Designing a nanobody against a Flavobacterium DUF3887 domain-containing protein

Target sequence: MKKVLLLWFLLVGFNMAFAQNQMQKNAIENFTIQYNNNDFDKIYESFSPKMQSAYSKKYYFSFFATVKKSRGSLLSVQLVDYSEKAQKSRAQYTGHFEYGSAIIRITMNAQNQIIGIYIKKENLL

Starting nanobody, numbered sequentially rather than by an antibody scheme: QVQLVESGGGLVQAGGSLRLSCAASGFAVGSAFMAWYRQAPGKEREWVAAISKGSGITKYADSVKGRFTISRDNAKNTVYLQMNSLKPEDTAVYYCYVILKRIYWGQGTQVTVSA

Folding the sequences together gives this model.
């Protein structure tokens, strides 16, 4: 982990206050691949145990399937906000899907687990 | 071996045009989600345009809509970015991007737009 952060960090700026950490970069890349391939099991496996117990596995799968049906595949993401606090990180993206844009927000703990995921239609409200 | 090789960058005056090419190997461009990103000095990499697999639905960043066009040629296994009405703020290294079993990036091609 630290060696990967060092090499890639010099390209994307780990020692910079502006740099999104590598866990968050990996998380959005993995989400993009897994979501597009309907590999919802892999998304679920990235959740913290607390997040896994908050809702059934079937509930989470239904949520992602519904997003996939209404918005299609995720073509690209653009980081629009990033913060770290209290051993947690939060990254917010504009997600450019086949059939419209949506806000994607991923919150992670220090243990490389997703503790929150939020997908909402981007609008003026 | 998946490879993406960008070409077509260069120096152009504002208002000019360039066409970038991304020659792909190791996969068929028509079966993959592909995009162009760019990175200006001192800035984070930003998305420019994307094309979906199959139907070829295209999407663009607001800053380039109406000026840039992403397209692909399956026979040449190449994705293009036609950039018209170029502005100095379009100056960046442009990267080709593909989503397969993992994400791959090209090495980039420099575009410089002078006033």
């Amino acid at each position: 982990m630290k060696k990967v952060l060092l090499l890639w960090f010099l390209l994307v700026g780990f020692n910079m206050a502006f740099a999104q950490n590598q866990m968050q970069k990996n998380a959005i890349e993995n989400f993009t691949i897994q979501y597009n391939n309907n590999d919802f099991d892999k998304i679920y496996e990235s959740f913290s145990p607390k997040m896994q117990s908050a809702y059934s596995k079937k509930y989470y799968f239904s949520f992602f399937a519904t997003v996939k049906k209404s918005r299609g595949s995720l073509l690209s993401v653009q980081l629009v906000d990033y913060s770290e606090k209290a051993q947690k990180s939060r990254a917010q993206y504009t997600g450019h899907f086949e059939y419209g844009s949506a806000i994607i927000r991923i919150t992670m703990n220090a243990q490389n687990q997703i503790i929150g995921i939020y997908i909402k239609k981007e609008n003026l409200l | 071996q998946v490879q993406l090789v960008e070409s077509g960058g260069g120096l152009v005056q504002a208002g000019g045009s360039l066409r970038l090419s991304c020659a792909a190997s190791g996969f068929a461009v028509g079966s993959a989600f592909m995009a162009w990103y760019r990175q200006a000095p001192g800035k984070e990499r930003e998305w420019v345009a994307a094309i979906s697999k199959g139907s070829g639905i295209t999407k663009y960043a607001d800053s380039v809509k109406g000026r840039f066009t992403i397209s692909r040629d399956n026979a040449k296994n190449t994705v293009y970015l036609q950039m018209n009405s170029l502005k100095p703020e379009d100056t960046a290294v442009y990267y080709c991007y593909v989503i397969l079993k993992r994400i791959y990036w090209g090495q980039g091609t420099q575009v410089t737009v002078s006033a």

All structures and changes in binding described here are computational predictions, not experimental observations.

What does F33N, in the nanobody's CDR1, do to the starting sequence?

Result: The candidate ranks better and becomes the parent sequence, the one on which further changes are made. With Phe33 there is no reliable binding pose, whereas Asn33 hydrogen-bonds to target Ser73 and rests against target Leu75. A compact polar side chain may fit here more easily than an aromatic ring.

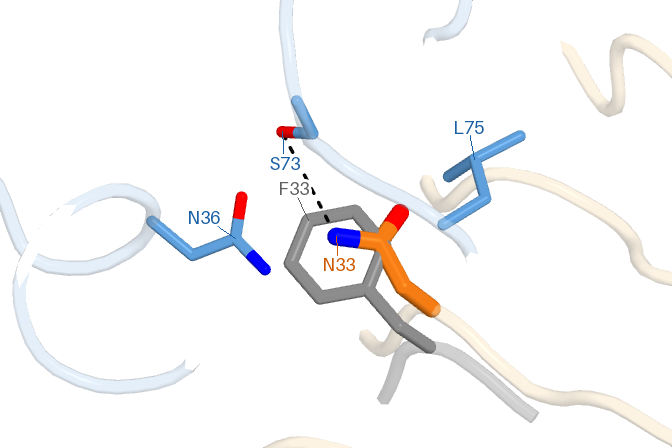
F33N near target Asn36, Ser73 and Leu75, with the old side chain gray, the new one orange and target residues blue. These views use one predicted model apiece and draw its polar contacts as dashes; the text counts only contacts that most of the models share.

How does a candidate with N33M in CDR1 and S52N and K59N in CDR2 compare?

Result: It ranks far worse, and no convincing pose remains. Methionine cannot reproduce Asn33's hydrogen bond to target Ser73. In the parent sequence, binder Ser52 also touches target Leu75 and Glu98, and binder Lys59 lies against that glutamate. With all three replaced, no single change can be blamed.

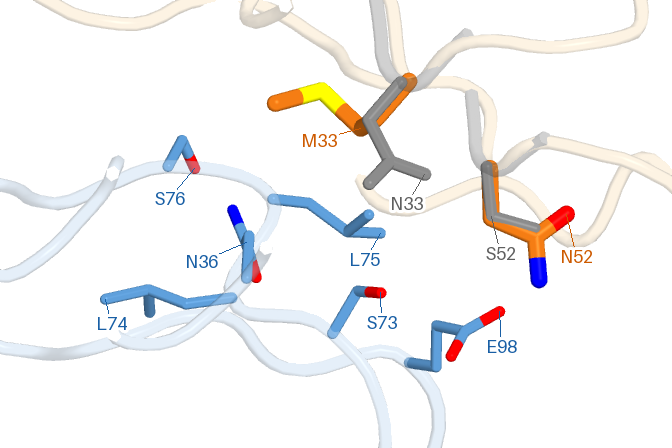
N33M and S52N, overlaid on the earlier pose, near target Ser73, Leu75 and Glu98.

What happens with S52H alone?

Result: This ranks far worse than the parent sequence. Binder Ser52 sits against target Leu75 and Glu98, and with histidine there the nanobody has no dependable placement. The space probably suits a very small side chain and cannot take a ring.

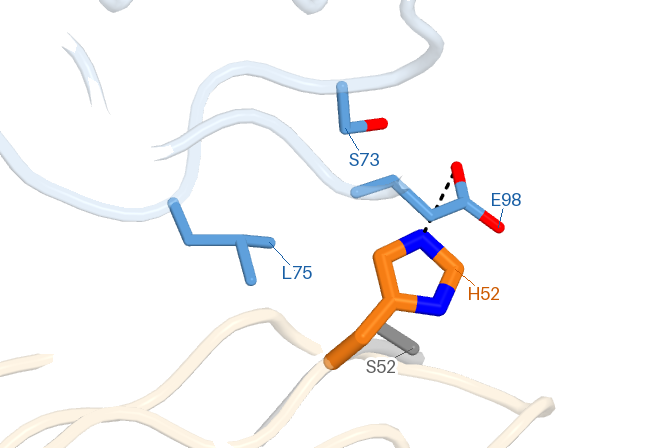
S52H with target Ser73, Leu75 and Glu98.

What is the effect of S55K in CDR2 together with R102L and I103D in CDR3?

Result: The combination ranks far worse and loses the pose. Binder Ser55 only grazes target Glu98, and Arg102 only grazes target Ile33, but Ile103 packs against Glu29 and Ile33 on the target's helix. Aspartate would remove that nonpolar contact and put a negative charge beside a glutamate, making I103D a plausible, though unisolated, cause.

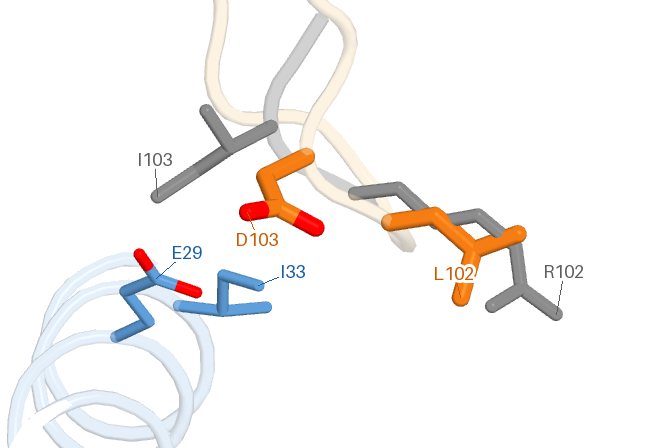
I103D and R102L with target Glu29 and Ile33.

How does L100I, a swap between isomers in CDR3, fare?

Result: It ranks far worse, leaving no well-defined complex. Binder Leu100 hydrogen-bonds to target Asn37 through its backbone, which isoleucine shares, so the contacts do not explain the loss. Branching closer to the backbone might disturb the loop's shape.

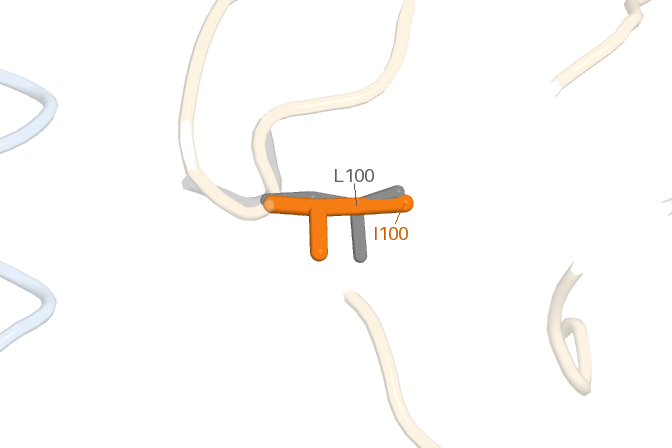
L100I, overlaid on the earlier design's pose.

And the opposite swap, I103L, further along CDR3?

Result: The candidate ranks worse, and the parent sequence stays. Binder Leu103 touches target Glu29 and Ile33 just as Ile103 does. Since the partners are the same, the difference may lie in how closely each shape fits the helix.

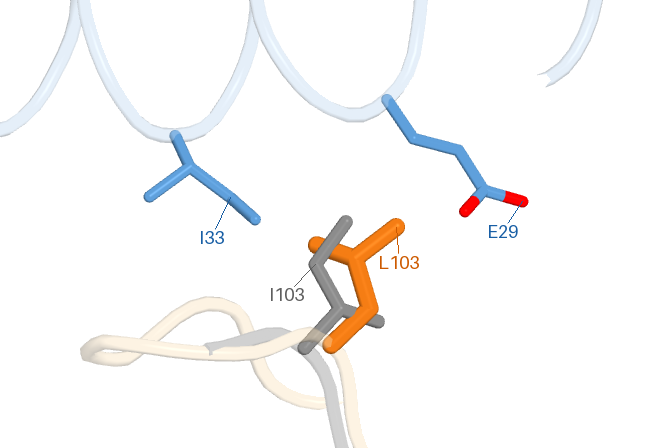
I103L with target Glu29 and Ile33.

What follows from A28T in CDR1 with I99Q and R102G in CDR3?

Result: This candidate ranks better and is the new parent sequence. Binder Ile99 lay against target Thr32 and Leu75. Gln99 instead packs against target Ile33 and hydrogen-bonds to Asn36 and to the backbone of Leu74 and Leu75, its amide linking the target's helix to the start of a strand.

Binder position 28 has no lasting contact either way, and position 102 still just brushes target Ile33. Glutamine is therefore the likeliest source of the gain, although it is not tested alone.

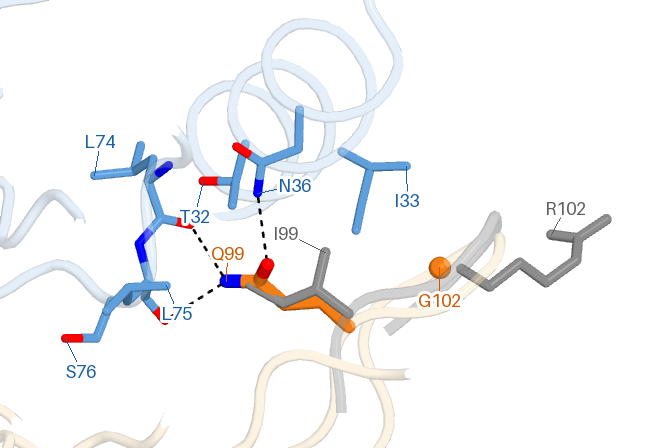
I99Q and R102G near target Ile33, Asn36, Leu74 and Leu75.

Where does a candidate with S52T and I57P in CDR2 and framework-adjacent Y97W in CDR3 stand?

Result: It ranks far worse, with no trustworthy pose. In the parent sequence, binder Ser52 contacts target Leu75, Ile57 contacts target Tyr99, and Tyr97 lightly touches target Thr32 and Leu75. Added bulk at 52 or 97 could crowd the interface, and proline could bend CDR2, but these effects cannot be separated.

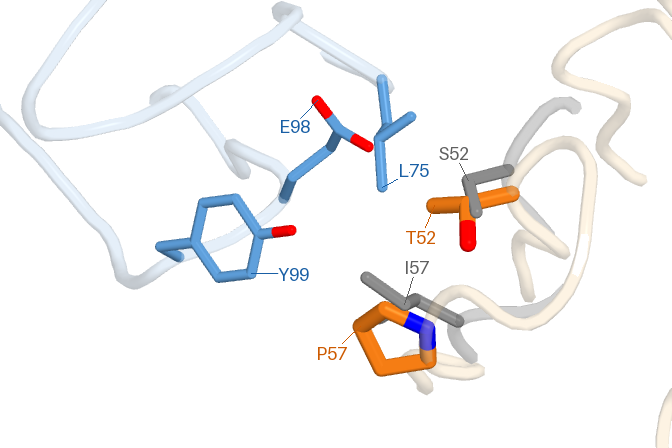
S52T and I57P with target Leu75, Glu98 and Tyr99.

What does A50T do in CDR2?

Result: It ranks far better and is carried forward. Binder Thr50 keeps alanine's contact with target Leu75 and adds a hydrogen bond to Ser76. Threonine offers both a methyl and a hydroxyl, which seems to suit these nonpolar and polar neighbors on the strand.

Contacts shift elsewhere too. In the binder's framework, Glu44 now touches target Ala19 and hydrogen-bonds to the backbone of Gln20, while Trp47 meets target Gln78. Binder Ile57 loses its packing on target Tyr99, and Lys59 loses a hydrogen bond to the backbone of target Glu98. Part of the gain may thus come from the nanobody settling differently.

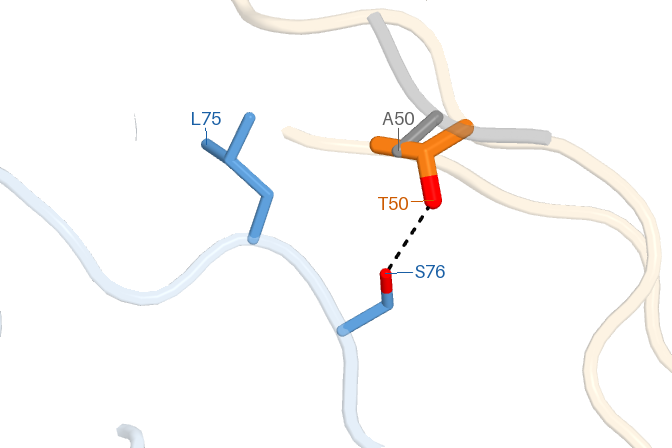
A50T with target Leu75 and Ser76.

How does K101R in CDR3 affect the ranking?

Result: The candidate ranks about the same, so lysine stays. Either residue at binder position 101 makes only glancing contact with target Ile33. Both are long and positively charged, and this peripheral position appears not to distinguish them.

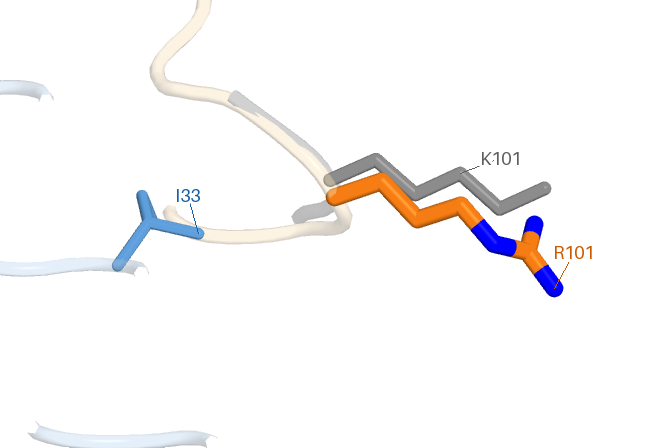
K101R with target Ile33.

What comes of T28A and M34S in CDR1 with G102I in CDR3?

Result: Together they rank better and form the next parent sequence, with the original alanine back at 28. Binder positions 28 and 34 have no persistent target contact before or after, and Ile102 skims target Ile33 as glycine did. Binder Glu44 also loses its contact with target Ala19. The contacts do not account for the improvement, which might reflect an indirect effect on loop shape.

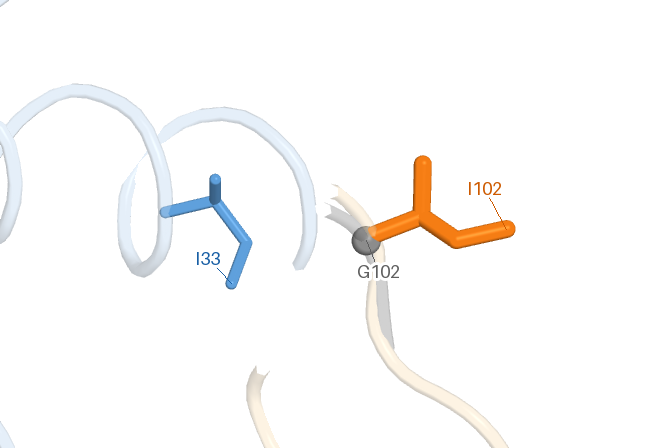
G102I with target Ile33.

How does K101I compare with this parent sequence?

Result: It ranks worse. Binder Ile101 has the same marginal contact with target Ile33 as lysine, so being more hydrophobic gains it no packing. Given that arginine is tolerated, the position may prefer a flexible, charged side chain, though the contacts do not show why.

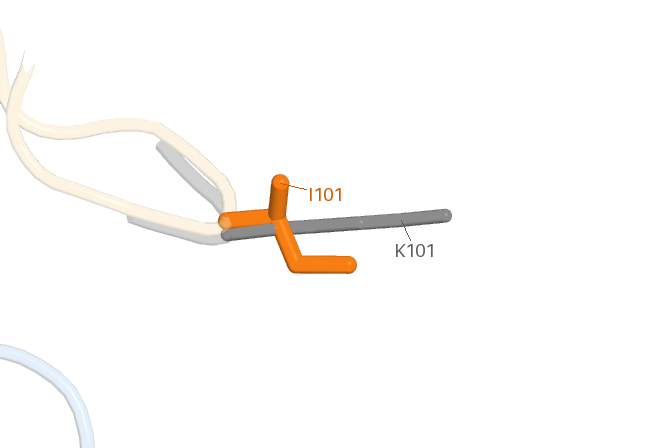
K101I in the nanobody's CDR3.

What happens when S52D in CDR2 accompanies Y97F and Q99N in CDR3?

Result: The ranking is far worse, and the pose becomes uncertain. Asparagine keeps Gln99's amide but is one carbon shorter, perhaps too short to reach both target Asn36 and the backbone of Leu74 and Leu75. Aspartate at binder position 52 brings charge next to target Leu75, and Phe97 drops the hydroxyl from a residue that lightly touches target Thr32, Leu75 and Ser76. Any of these could contribute.

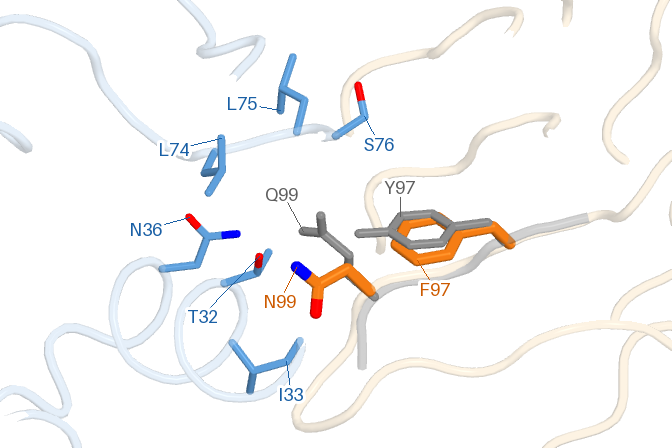
Q99N and Y97F, overlaid on the earlier pose, near target Thr32, Asn36, Leu74 and Leu75.

How do T50I and K59T in CDR2 fare alongside L100V in CDR3?

Result: This set ranks far worse and gives no reliable complex. Isoleucine lacks the hydroxyl with which binder Thr50 bonds to target Ser76. Binder Lys59 by now lies against target Leu75 and hydrogen-bonds to the backbone of Phe97, a reach threonine is unlikely to match. Leu100 scarcely touches target Ile33, but valine branches near the backbone as the earlier isoleucine did, so it too is a suspect.

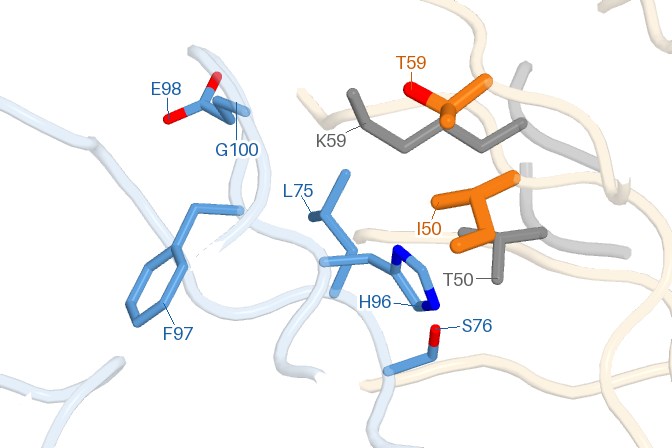
T50I and K59T near target Leu75, Ser76 and Phe97.

What is the effect of I103Y by itself?

Result: The candidate ranks far worse. Binder Ile103 nestles against target Glu29, Thr32 and Ile33, and with tyrosine no convincing pose is found. The ring may be too large for this patch. As even leucine ranks worse, shape seems to matter as well as nonpolar character.

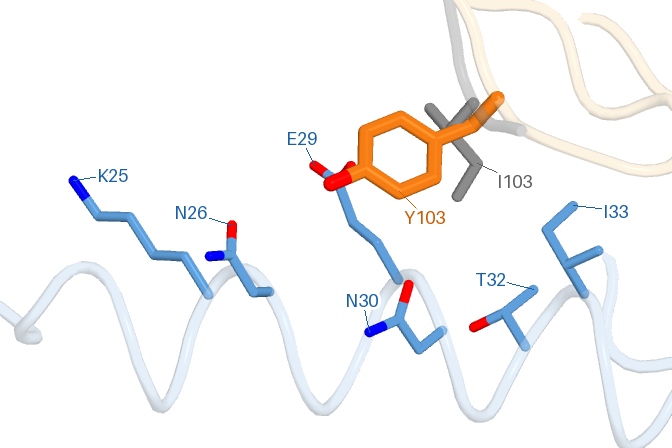
I103Y, overlaid on the earlier pose, near target Glu29, Thr32 and Ile33.

What about I57A in CDR2 with L100D and I103G in CDR3?

Result: These changes rank far worse, and the nanobody's placement is again unclear. Binder Ile57 and Leu100 have only faint contacts, with target Glu98 and Ile33 respectively. Glycine at 103 removes the whole side chain that packs against target Glu29, Thr32 and Ile33. That is the most obvious loss, although position 100 is also sensitive to change.

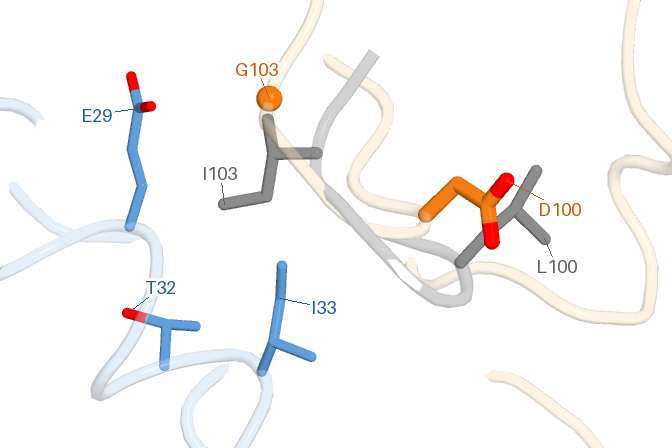
I103G and L100D with target Glu29, Thr32 and Ile33.

How does a candidate carrying T50R and S52I in CDR2 and Q99W in CDR3 rank?

Result: It ranks far worse, without a dependable pose. Binder Thr50, Ser52 and Gln99 all contact target Leu75, and each is replaced by something larger. Arginine displaces the hydroxyl that bonds to target Ser76, and tryptophan cannot duplicate glutamine's set of hydrogen bonds. Crowding and lost polar contacts are both plausible, with no one change singled out.

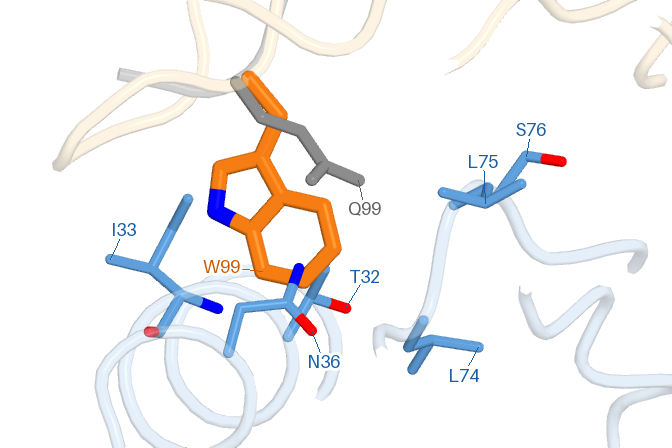
Q99W, overlaid on the earlier pose, near target Ile33, Asn36, Leu74 and Leu75.

The best design overall is the parent sequence formed by T28A, M34S and G102I. It differs from the start by F33N, M34S, A50T, I99Q and R102I, ranks far better than the start, and has a confidently predicted interface.

Its sequence: QVQLVESGGGLVQAGGSLRLSCAASGFAVGSANSAWYRQAPGKEREWVATISKGSGITKYADSVKGRFTISRDNAKNTVYLQMNSLKPEDTAVYYCYVQLKIIYWGQGTQVTVSA

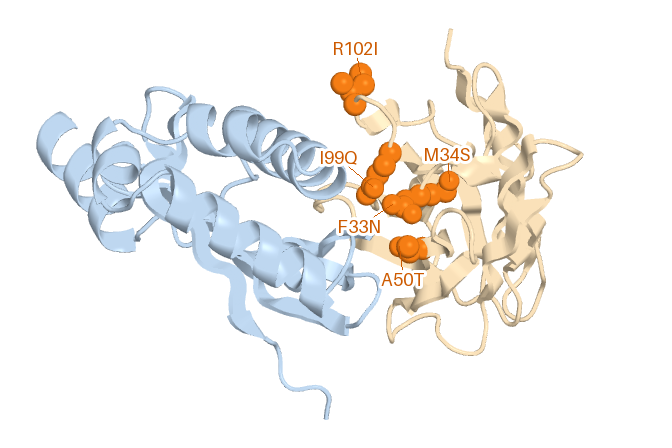
The whole final complex, with the target pale blue, the binder pale orange and the side chains that differ from the start as orange spheres.

The predictions favor a binder that surrounds target Leu75 and hydrogen-bonds along its strand. Binder Asn33, Thr50, Ser52 and Lys59 all pack against that leucine. The preferred side chains are compact and polar at 33, threonine at 50 to bond with target Ser76, and serine at 52. The long Lys59 also reaches the backbone of target Phe97.

On the target's helix, the predictions favor glutamine at binder position 99, bridging target Asn36 and the backbone of Leu74 and Leu75, and isoleucine at 103, fitted against target Glu29, Thr32 and Ile33. The framework adds contacts that no candidate tests directly: Tyr37 bonds to the backbone of target Val77, Glu44 to that of Gln20, and Trp105 to Glu29, while Trp47 packs against and bonds to target Ser76 and Gln78.

The changes to avoid, on the evidence of single substitutions, are histidine at binder position 52, isoleucine at 100 or 101, and leucine or tyrosine at 103. The combined changes also caution, less directly, against enlarging position 52, removing the hydroxyl at 50, or altering the reach of the amide at 99.